The target is an Enterobacterales isoprenoid biosynthesis protein with an amidotransferase-like domain. Its site combines a largely hydrophobic helical face, an adjoining stretch rich in loops, and the beginning of another helix.

Target sequence: MKPVGVLLCAKDFADKTEFQETYLVLLALKKYGIKTQCITLGDAQHDVIKGLFLSCENEEVHCVTESSFSAISEIISLKESVPESLSALILPGGFGAIQRLTTLETHGNDYTIDKELLTLAQEIYKQHKPLGFISQAGVLAPKLVDADVRVTLGTDVDRAELLDGIGAEHVSCPADDIVINLEMKIVSTPGKLSEKSDGEAAAGIDKLVRCVMEWIK

Starting minibinder, 88 residues: SKPDQEFFQEFSEVFIEQIKIGIALLKMYKKQYKEGKITKKEYKEKKQHIKDHYDMQRDFYKDLKEFVGNDSYDEEIDKLSKELFKLL

Co-folded model of the target and the binder:
């Protein structure tokens, strides 16, 4: 089975929300035995993902330890990514991801998305493969389709108005649940946007990964 | 729920693995520093990186444990955490 692509936008561990959402996605995919391809924007994100895959090799003390994430995951840059080699794409993100990947903060409803990310996500969609959006990454979905897409950014009214303004249908959703477009194979969850417990965000992200898994089988 | 417990089990096992890797790395960095292969500044930076990674995972563990109501990993994690902090 082809790996599921997972985007990493965090440039260091201080980007806690972005890193944590990616970590929870990877953990859910590992639980289901699904190979992953961690897609990075550049060297900073590459270094963060290397922190998830801590390993130690020290022959003098007979210490050879490799992360279980390294056994089922690989790291690739966005520029090197190939849509045909993926079974799905999951886009965790937070405010920092939106700042690095879009002009939303400066251009409002006229925002643009990083060209390489947009091309990758559009090709995944055109190939009828699942797309998963977590937290603020949900603002990316309307740029991928010509029809109204149902997307959640949680329960916040201002975020709902933002999505309506950019051509999506916002659906209010608690942190531990998902919003599905069955025919489009697009699923979203609020992630840590709701500022609820990590346990609730983890439950919603697990449901999102299960939904993607059901679609790729 | 059963899916939440399975997710927590997977997280906890990975966290334990990562503490063990952190311990092994800290022992290696201490040896490298004592042998003059890395500077005091480099050694402090490497220790801080391991601590930051641990702190993030510990925060997750606390929240997930409370959410699922499962303390079965506390003893092993606490034991390994004490060992890690002796090296920090």
């Amino acid at each position: 089975m082809k790996p599921v692509g997972v985007l990493l936008c965090a440039k260091d561990f201080a980007d806690k929300t972005e890193f944590q959402e990616t970590y929870l996605v990877l953990l859910a995919l590992k639980k289901y035995g699904i190979k992953t391809q961690c897609i990075t924007l550049g060297d900073a994100q590459h270094d963060v993902i290397k922190g998830l895959f801590l390993s130690c090799e020290n022959e003098e003390v007979h210490c050879v330890t490799e992360s279980s994430f390294s056994a089922i995951s690989e790291i690739i840059s966005l520029k090197e990514s190939v849509p045909e080699s993926l079974s799905a794409l999951i886009l965790p993100g937070g405010f920092g991801a939106i700042q690095r990947l879009t002009t939303l903060e400066t251009h409002g409803n006229d925002y643009t998305i990083d060209k390489e990310l947009l091309t990758l996500a559009q090709e995944i969609y055109k190939q009828h493969k699942p797309l998963g959006f977590i937290s603020q990454a949900g603002v990316l979905a309307p740029k991928l389709v010509d029809a109204d897409v149902r997307v959640t950014l949680g329960t916040d009214v201002d975020r709902a108005e933002l999505l309506d303004g950019i051509g999506a249908e916002h659906v209010s959703c608690p942190a531990d649940d998902i919003v599905i477009n069955l025919e489009m194979k697009i699923v979203s969850t609020p992630g840590k946007l709701s500022e609820k417990s990590d346990g609730e965000a983890a439950a919603g992200i697990d449901k999102l990964v299960r939904c993607v898994m059901e679609w790729i089988k | 729920s059963k899916p939440d417990q399975e997710f927590f089990q997977e997280f906890s096992e990975v966290f334990i693995e990562q503490i063990k890797i952190g311990i092994a790395l800290l022992k290696m960095y201490k040896k490298q520093y004592k042998e003059g292969k890395i500077t005091k500044k480099e050694y402090k930076e490497k220790k801080q990186h391991i601590k930051d990674h641990y702190d993030m995972q510990r925060d997750f563990y606390k929240d997930l444990k409370e959410f699922v109501g499962n303390d079965s990993y506390d003893e092993e994690i606490d034991k390994l955490s004490k060992e890690l902090f002796k090296l920090l």

On the binder's first helix, F7, E10, F11 and V14 surrounded target L27, while Q18, I21 and L25 lay against target L54. On its second helix, F60 met target Y23 and L24, and F67 covered target G199, E200 and A203. All structures and outcomes described here are computed predictions, unverified by experiment. Each mutant was compared with the template, meaning the best design up to that point.

The E10W/V14Y mutant was predicted to bind far worse than the starting template. Binder W10 still touched target L27, K30 and K31 but lacked the glutamate's salt bridge to K30, and Y14 lost the valine's contact with target F69. Binder F7 also came away from target L24, L27 and A28, suggesting that the two bulky rings together disturbed the seating of the helix.

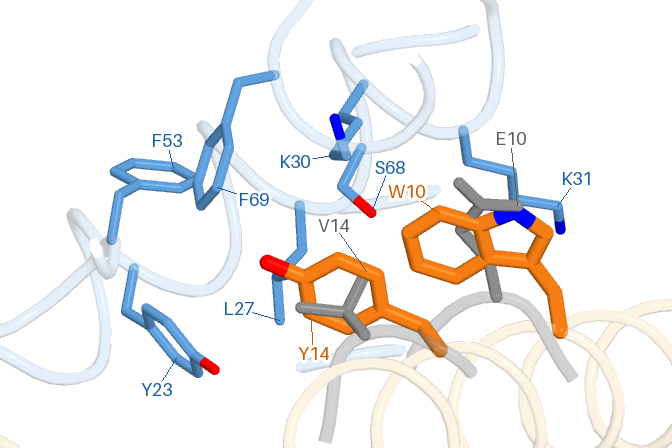
V14Y and E10W near target L27, K30, K31 and F69, with old side chains gray, new ones orange and target residues blue. The close-ups each come from a single predicted structure, whose polar contacts are dashed; the text goes by what most predictions agree on, which may be fewer bonds.

E17Y/I21E disfavored binding in the model. Binder Y17 rested against target S67 and S68 without the glutamate's hydrogen bonds to S68. Binder E21 formed a hydrogen bond to target S55, but both it and binder Q18 lost touch with target L54. Uncovering that leucine may have cost more than the new polar contacts returned.

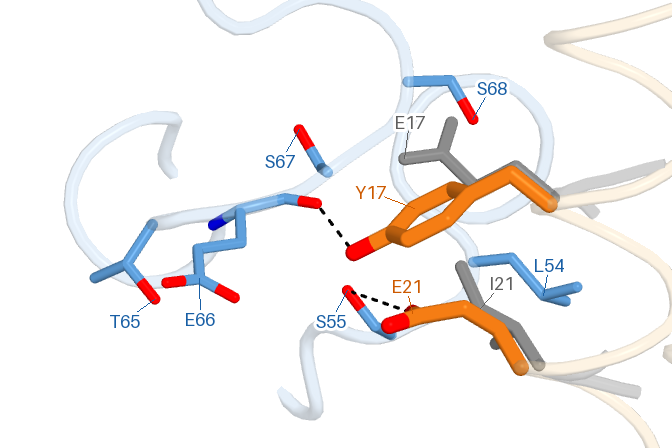
I21E and E17Y beside target L54, S55, S67 and S68.

According to the prediction, E6M/I21M made the binder far worse at holding the target. Binder position 6 only grazed target K31 with either side chain. Binder M21 kept target L54 and traded S55 and S67 for C56 and T65, while binder E17 lost a hydrogen bond to the target S68 backbone. These modest shifts did not explain so large a drop.

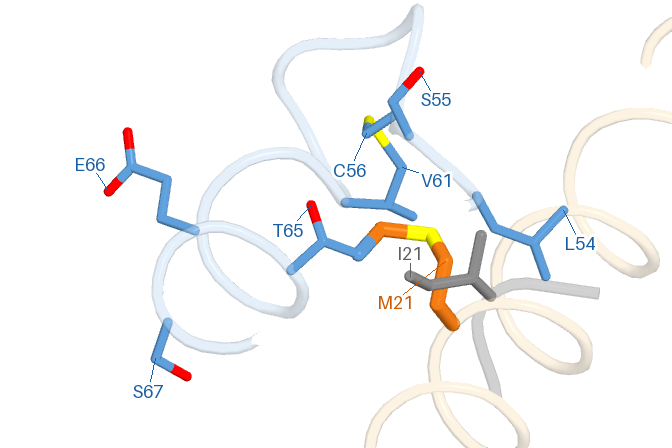
I21M among target L54, S55, C56, T65 and S67.

For E10H/F60H, predicted affinity fell far below the template's. No reliable bound arrangement emerged, so only the old contacts could be read. Binder E10 had paired with target K30, and F60 had lain against target Q20, Y23, L24 and D198. A polar imidazole may be a poor partner for that partly hydrophobic patch, although neither change was tested alone.

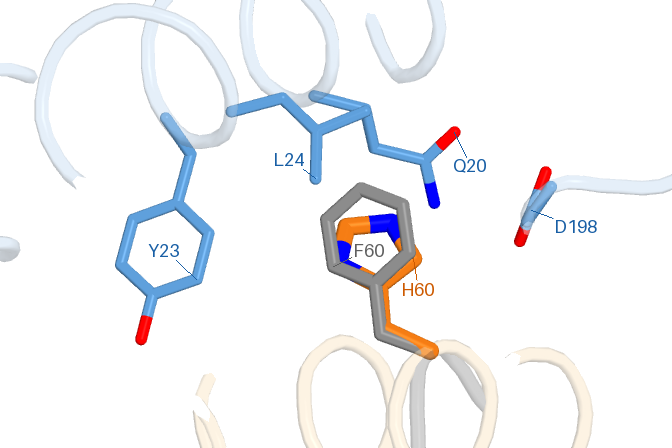
F60H laid onto the template's pose, near target Q20, Y23, L24 and D198.

With E10W/F60Q in place, the binder was expected to underperform the template by a wide margin. Again, the model could not place it with confidence. Tryptophan could not preserve the salt bridge to target K30, and glutamine put a polar amide where a hydrophobic ring had met target Y23 and L24. Either change could have contributed.

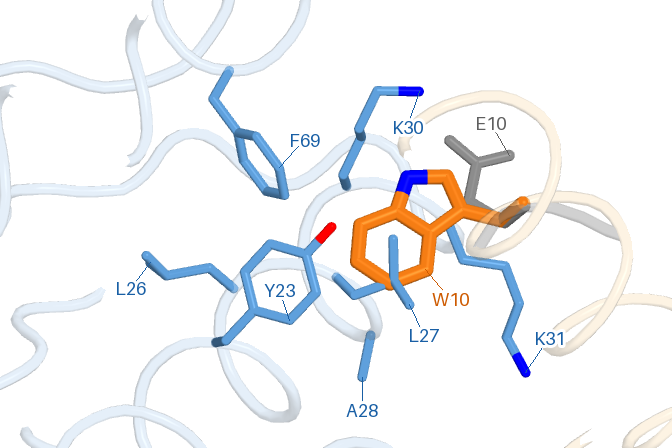
E10W superimposed on the template's pose, near target L27, K30 and K31.

F60L/F67Y greatly helped predicted binding, and this mutant became the template. Binder L60 reached the same target residues as the phenylalanine had. Binder Y67 stayed over target G199, E200 and A203 and added a hydrogen bond to D176, which phenylalanine has no hydroxyl to make. Binder Q57 also settled against target Y23. The gain plausibly came from the added bond, an easier fit for leucine, or both.

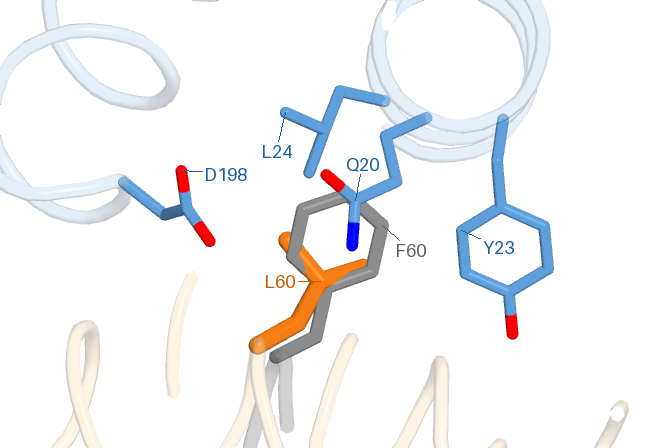
F60L with target Q20, Y23, L24 and D198.

Set against this new template, H49Q/Q57F was judged far worse in computed binding. Binder H49 had touched target F13 and G51, whereas Q49 found no lasting partner. Binder F57 remained against target Y23 but could not reproduce the glutamine's hydrogen bond to it. New contacts from binder E17 to target E66 and S67 apparently did not compensate.

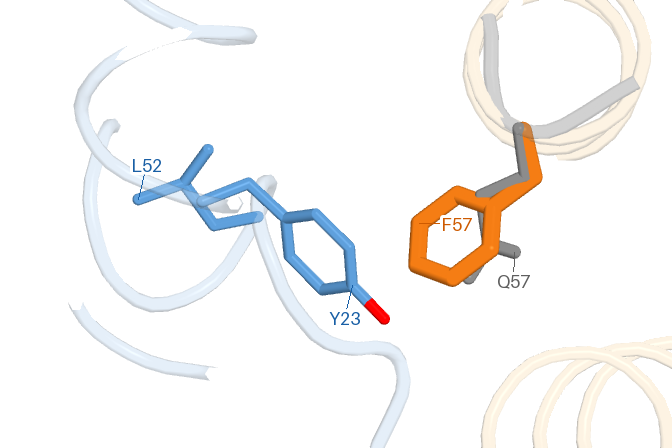
Q57F beside target Y23 and L52.

F7D/I21Y strongly disfavored modelled binding and left the binder's placement uncertain. Binder F7 had nestled among target L24, L27, A28, K31, A202 and D206, and binder I21 against target L54 and S55. Aspartate would bring a negative charge into a largely nonpolar pocket beside target D206. That was a likely penalty, though the tyrosine may have added its own.

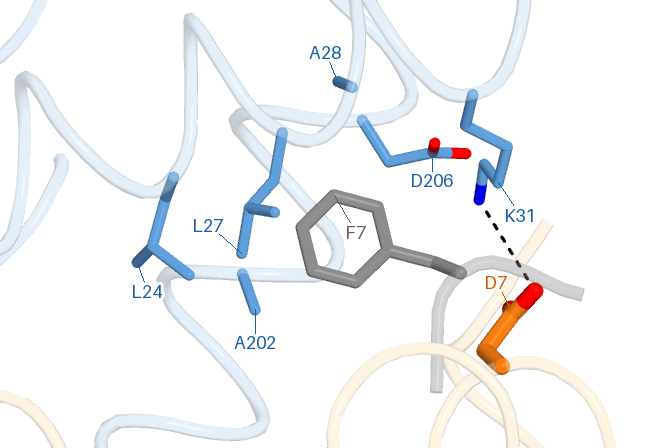
F7D among target L24, L27, A28, K31, A202 and D206.

L64F, by the prediction, made the binder better at holding the target, and it was carried forward. Binder L64 had touched only target A202, while F64 reached G199 as well. Glycine and alanine leave room near the backbone, which the larger ring probably filled more completely. Because this change came alone, the improvement could be assigned to it.

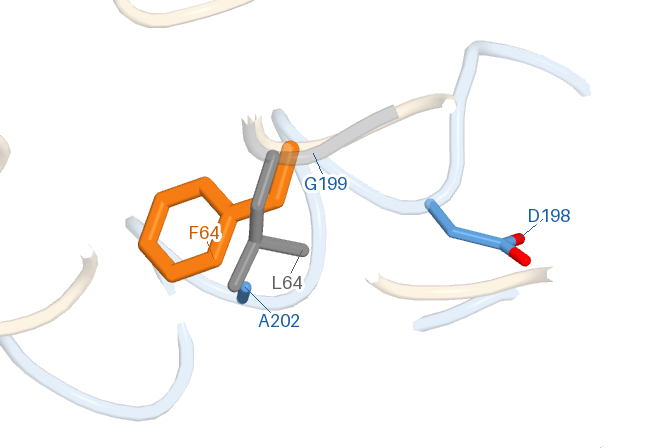
L64F next to target D198, G199 and A202.

With F7L/M28K, expected affinity was diminished relative to the template. Binder L7 kept most of the phenylalanine's neighbors but no longer reached target L24. Binder M28 had rested on target N58, whereas K28 merely brushed N58 and E59. Looser packing at either position could account for the loss.

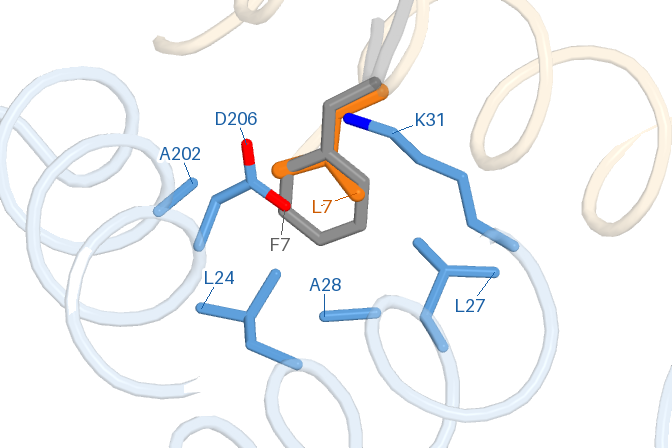
F7L among target L24, L27, A28, K31, A202 and D206.

Carrying F11I/L60F, the binder underperformed the template in the model. Binder F11 had pressed against target Y23 and L27, but the shorter, branched I11 only skimmed L24 and L27. Restoring binder F60 added contact with target Y23, yet binder M56 lost a backbone hydrogen bond to target Q20, and binder E10 left target L27. A ring at position 60 seemed no substitute for one at position 11.

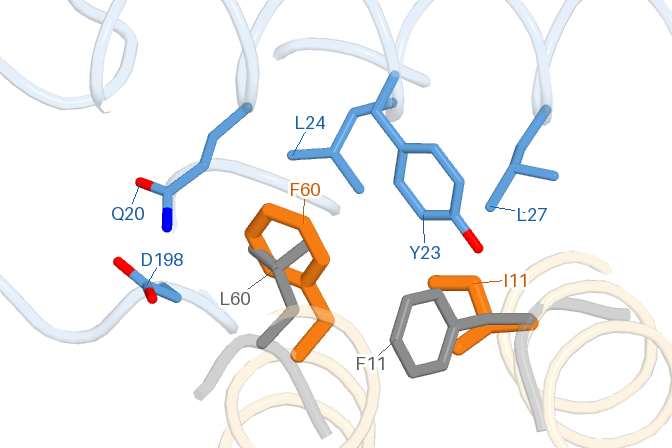
L60F and F11I with target Q20, Y23, L24, L27 and D198.

The E10Y/H53W changes helped computed binding, and both entered the template. Binder Y10 lay along target L27, K30 and K31, giving up the salt bridge to K30. Binder W53 kept the histidine's hydrogen bond to the target L52 backbone and its contact with L54. Several contacts disappeared elsewhere, including the hydrogen bond from binder Q57 to target Y23, so neither that bond nor the salt bridge appeared essential. Broader aromatic surfaces may have helped, but the contacts alone did not explain the gain.

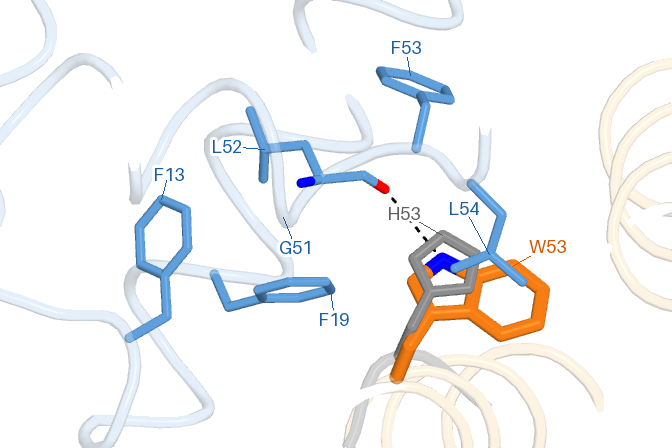
H53W near target F13, F19, L52 and L54.

The I21T/A24E mutant was judged about equivalent in predicted binding, so the template stood. Binder T21 retained target L54 and S55 but lost T65. Binder A24 had scarcely reached target V61, whereas E24 lay against C63 and V64, and binder K46 gained a salt bridge with target E59. Gains and losses may have cancelled.

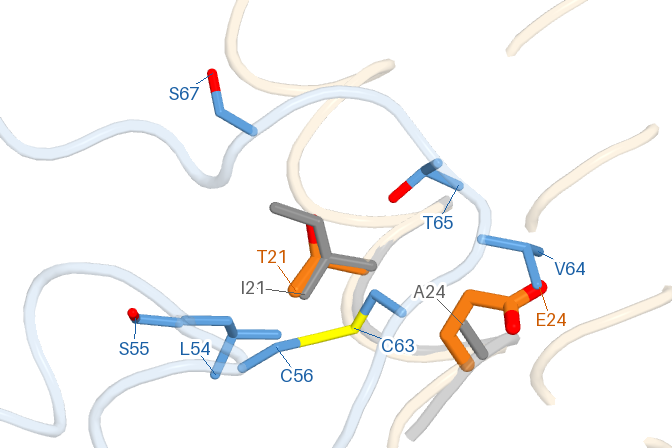
I21T and A24E beside target L54, S55, C63, V64 and T65.

L25S/H49L had a roughly neutral influence on modelled binding and was not kept. Binder S25 gave up the leucine's contact with target C56 and only grazed V61. Binder L49 leaned on target F13, where the histidine had met G51. These contacts seemed adaptable, unless one change masked the other.

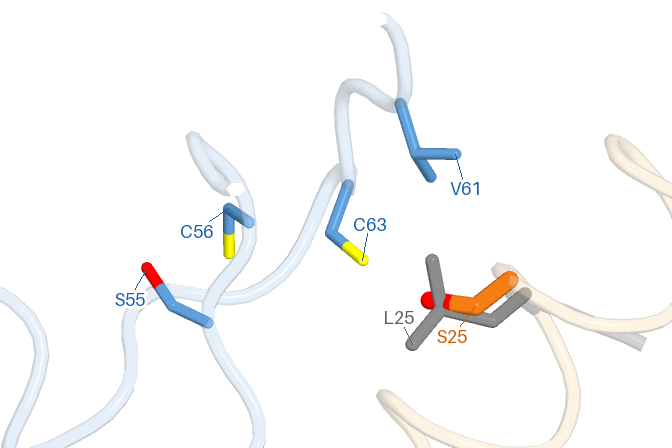
L25S near target S55, C56, V61 and C63.

According to the prediction, E17N/I21M left the binder about as good at holding the target, and the template was retained. Binder N17 made a hydrogen bond to target S67, which the glutamate had hardly touched. Binder M21 kept target L54 and T65 and exchanged S55 for C56 and V61, while binder I50 lost target L54. I21M had earlier accompanied a large drop, so that outcome probably depended on its partner change or on the template.

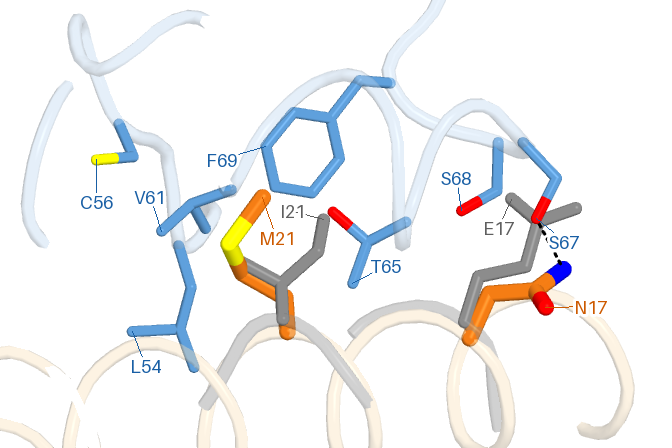
I21M and E17N with target L54, C56, V61, T65 and S67.

The best design overall was E10Y/H53W/F60L/L64F/F67Y, predicted to bind far better than the start, with a confidently modelled interface.

Final sequence: SKPDQEFFQYFSEVFIEQIKIGIALLKMYKKQYKEGKITKKEYKEKKQHIKDWYDMQRDLYKDFKEYVGNDSYDEEIDKLSKELFKLL

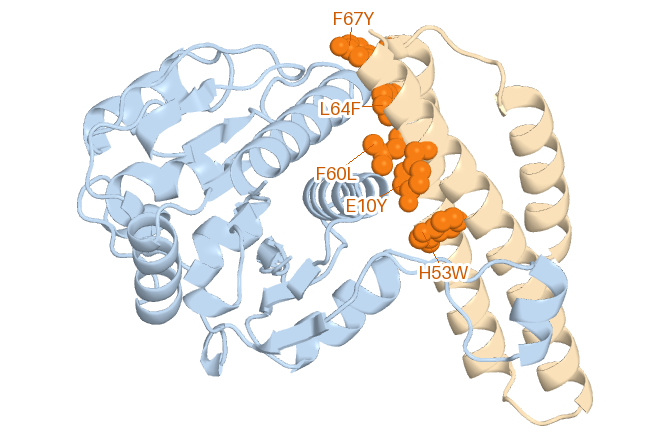
The whole final complex, with the target pale blue, the binder pale orange and side chains that differ from the start as orange spheres.

Taken together, the predictions favored broad hydrophobic coverage supported by a few hydrogen bonds. On the binder's first helix, this meant aromatic F7, Y10 and F11 with compact V14 around target L27. On the second, it meant aliphatic L60 against target L24, F64 over target G199 and A202, and rings able to donate hydrogen bonds: W53 to the target L52 backbone and Y67 to target D176. Only the benefit of F64 was isolated. Binder position 21 was best served by a side chain that kept contact with target L54, while binder positions 17, 24, 25 and 49 tolerated some variation.

The changes to avoid, all inferred from pairs, were smaller or charged replacements for binder F7, a smaller residue at 11, polar residues at 60, glutamate at 21, tryptophan at 10 alongside tyrosine at 14, and glutamine at 49 alongside phenylalanine at 57.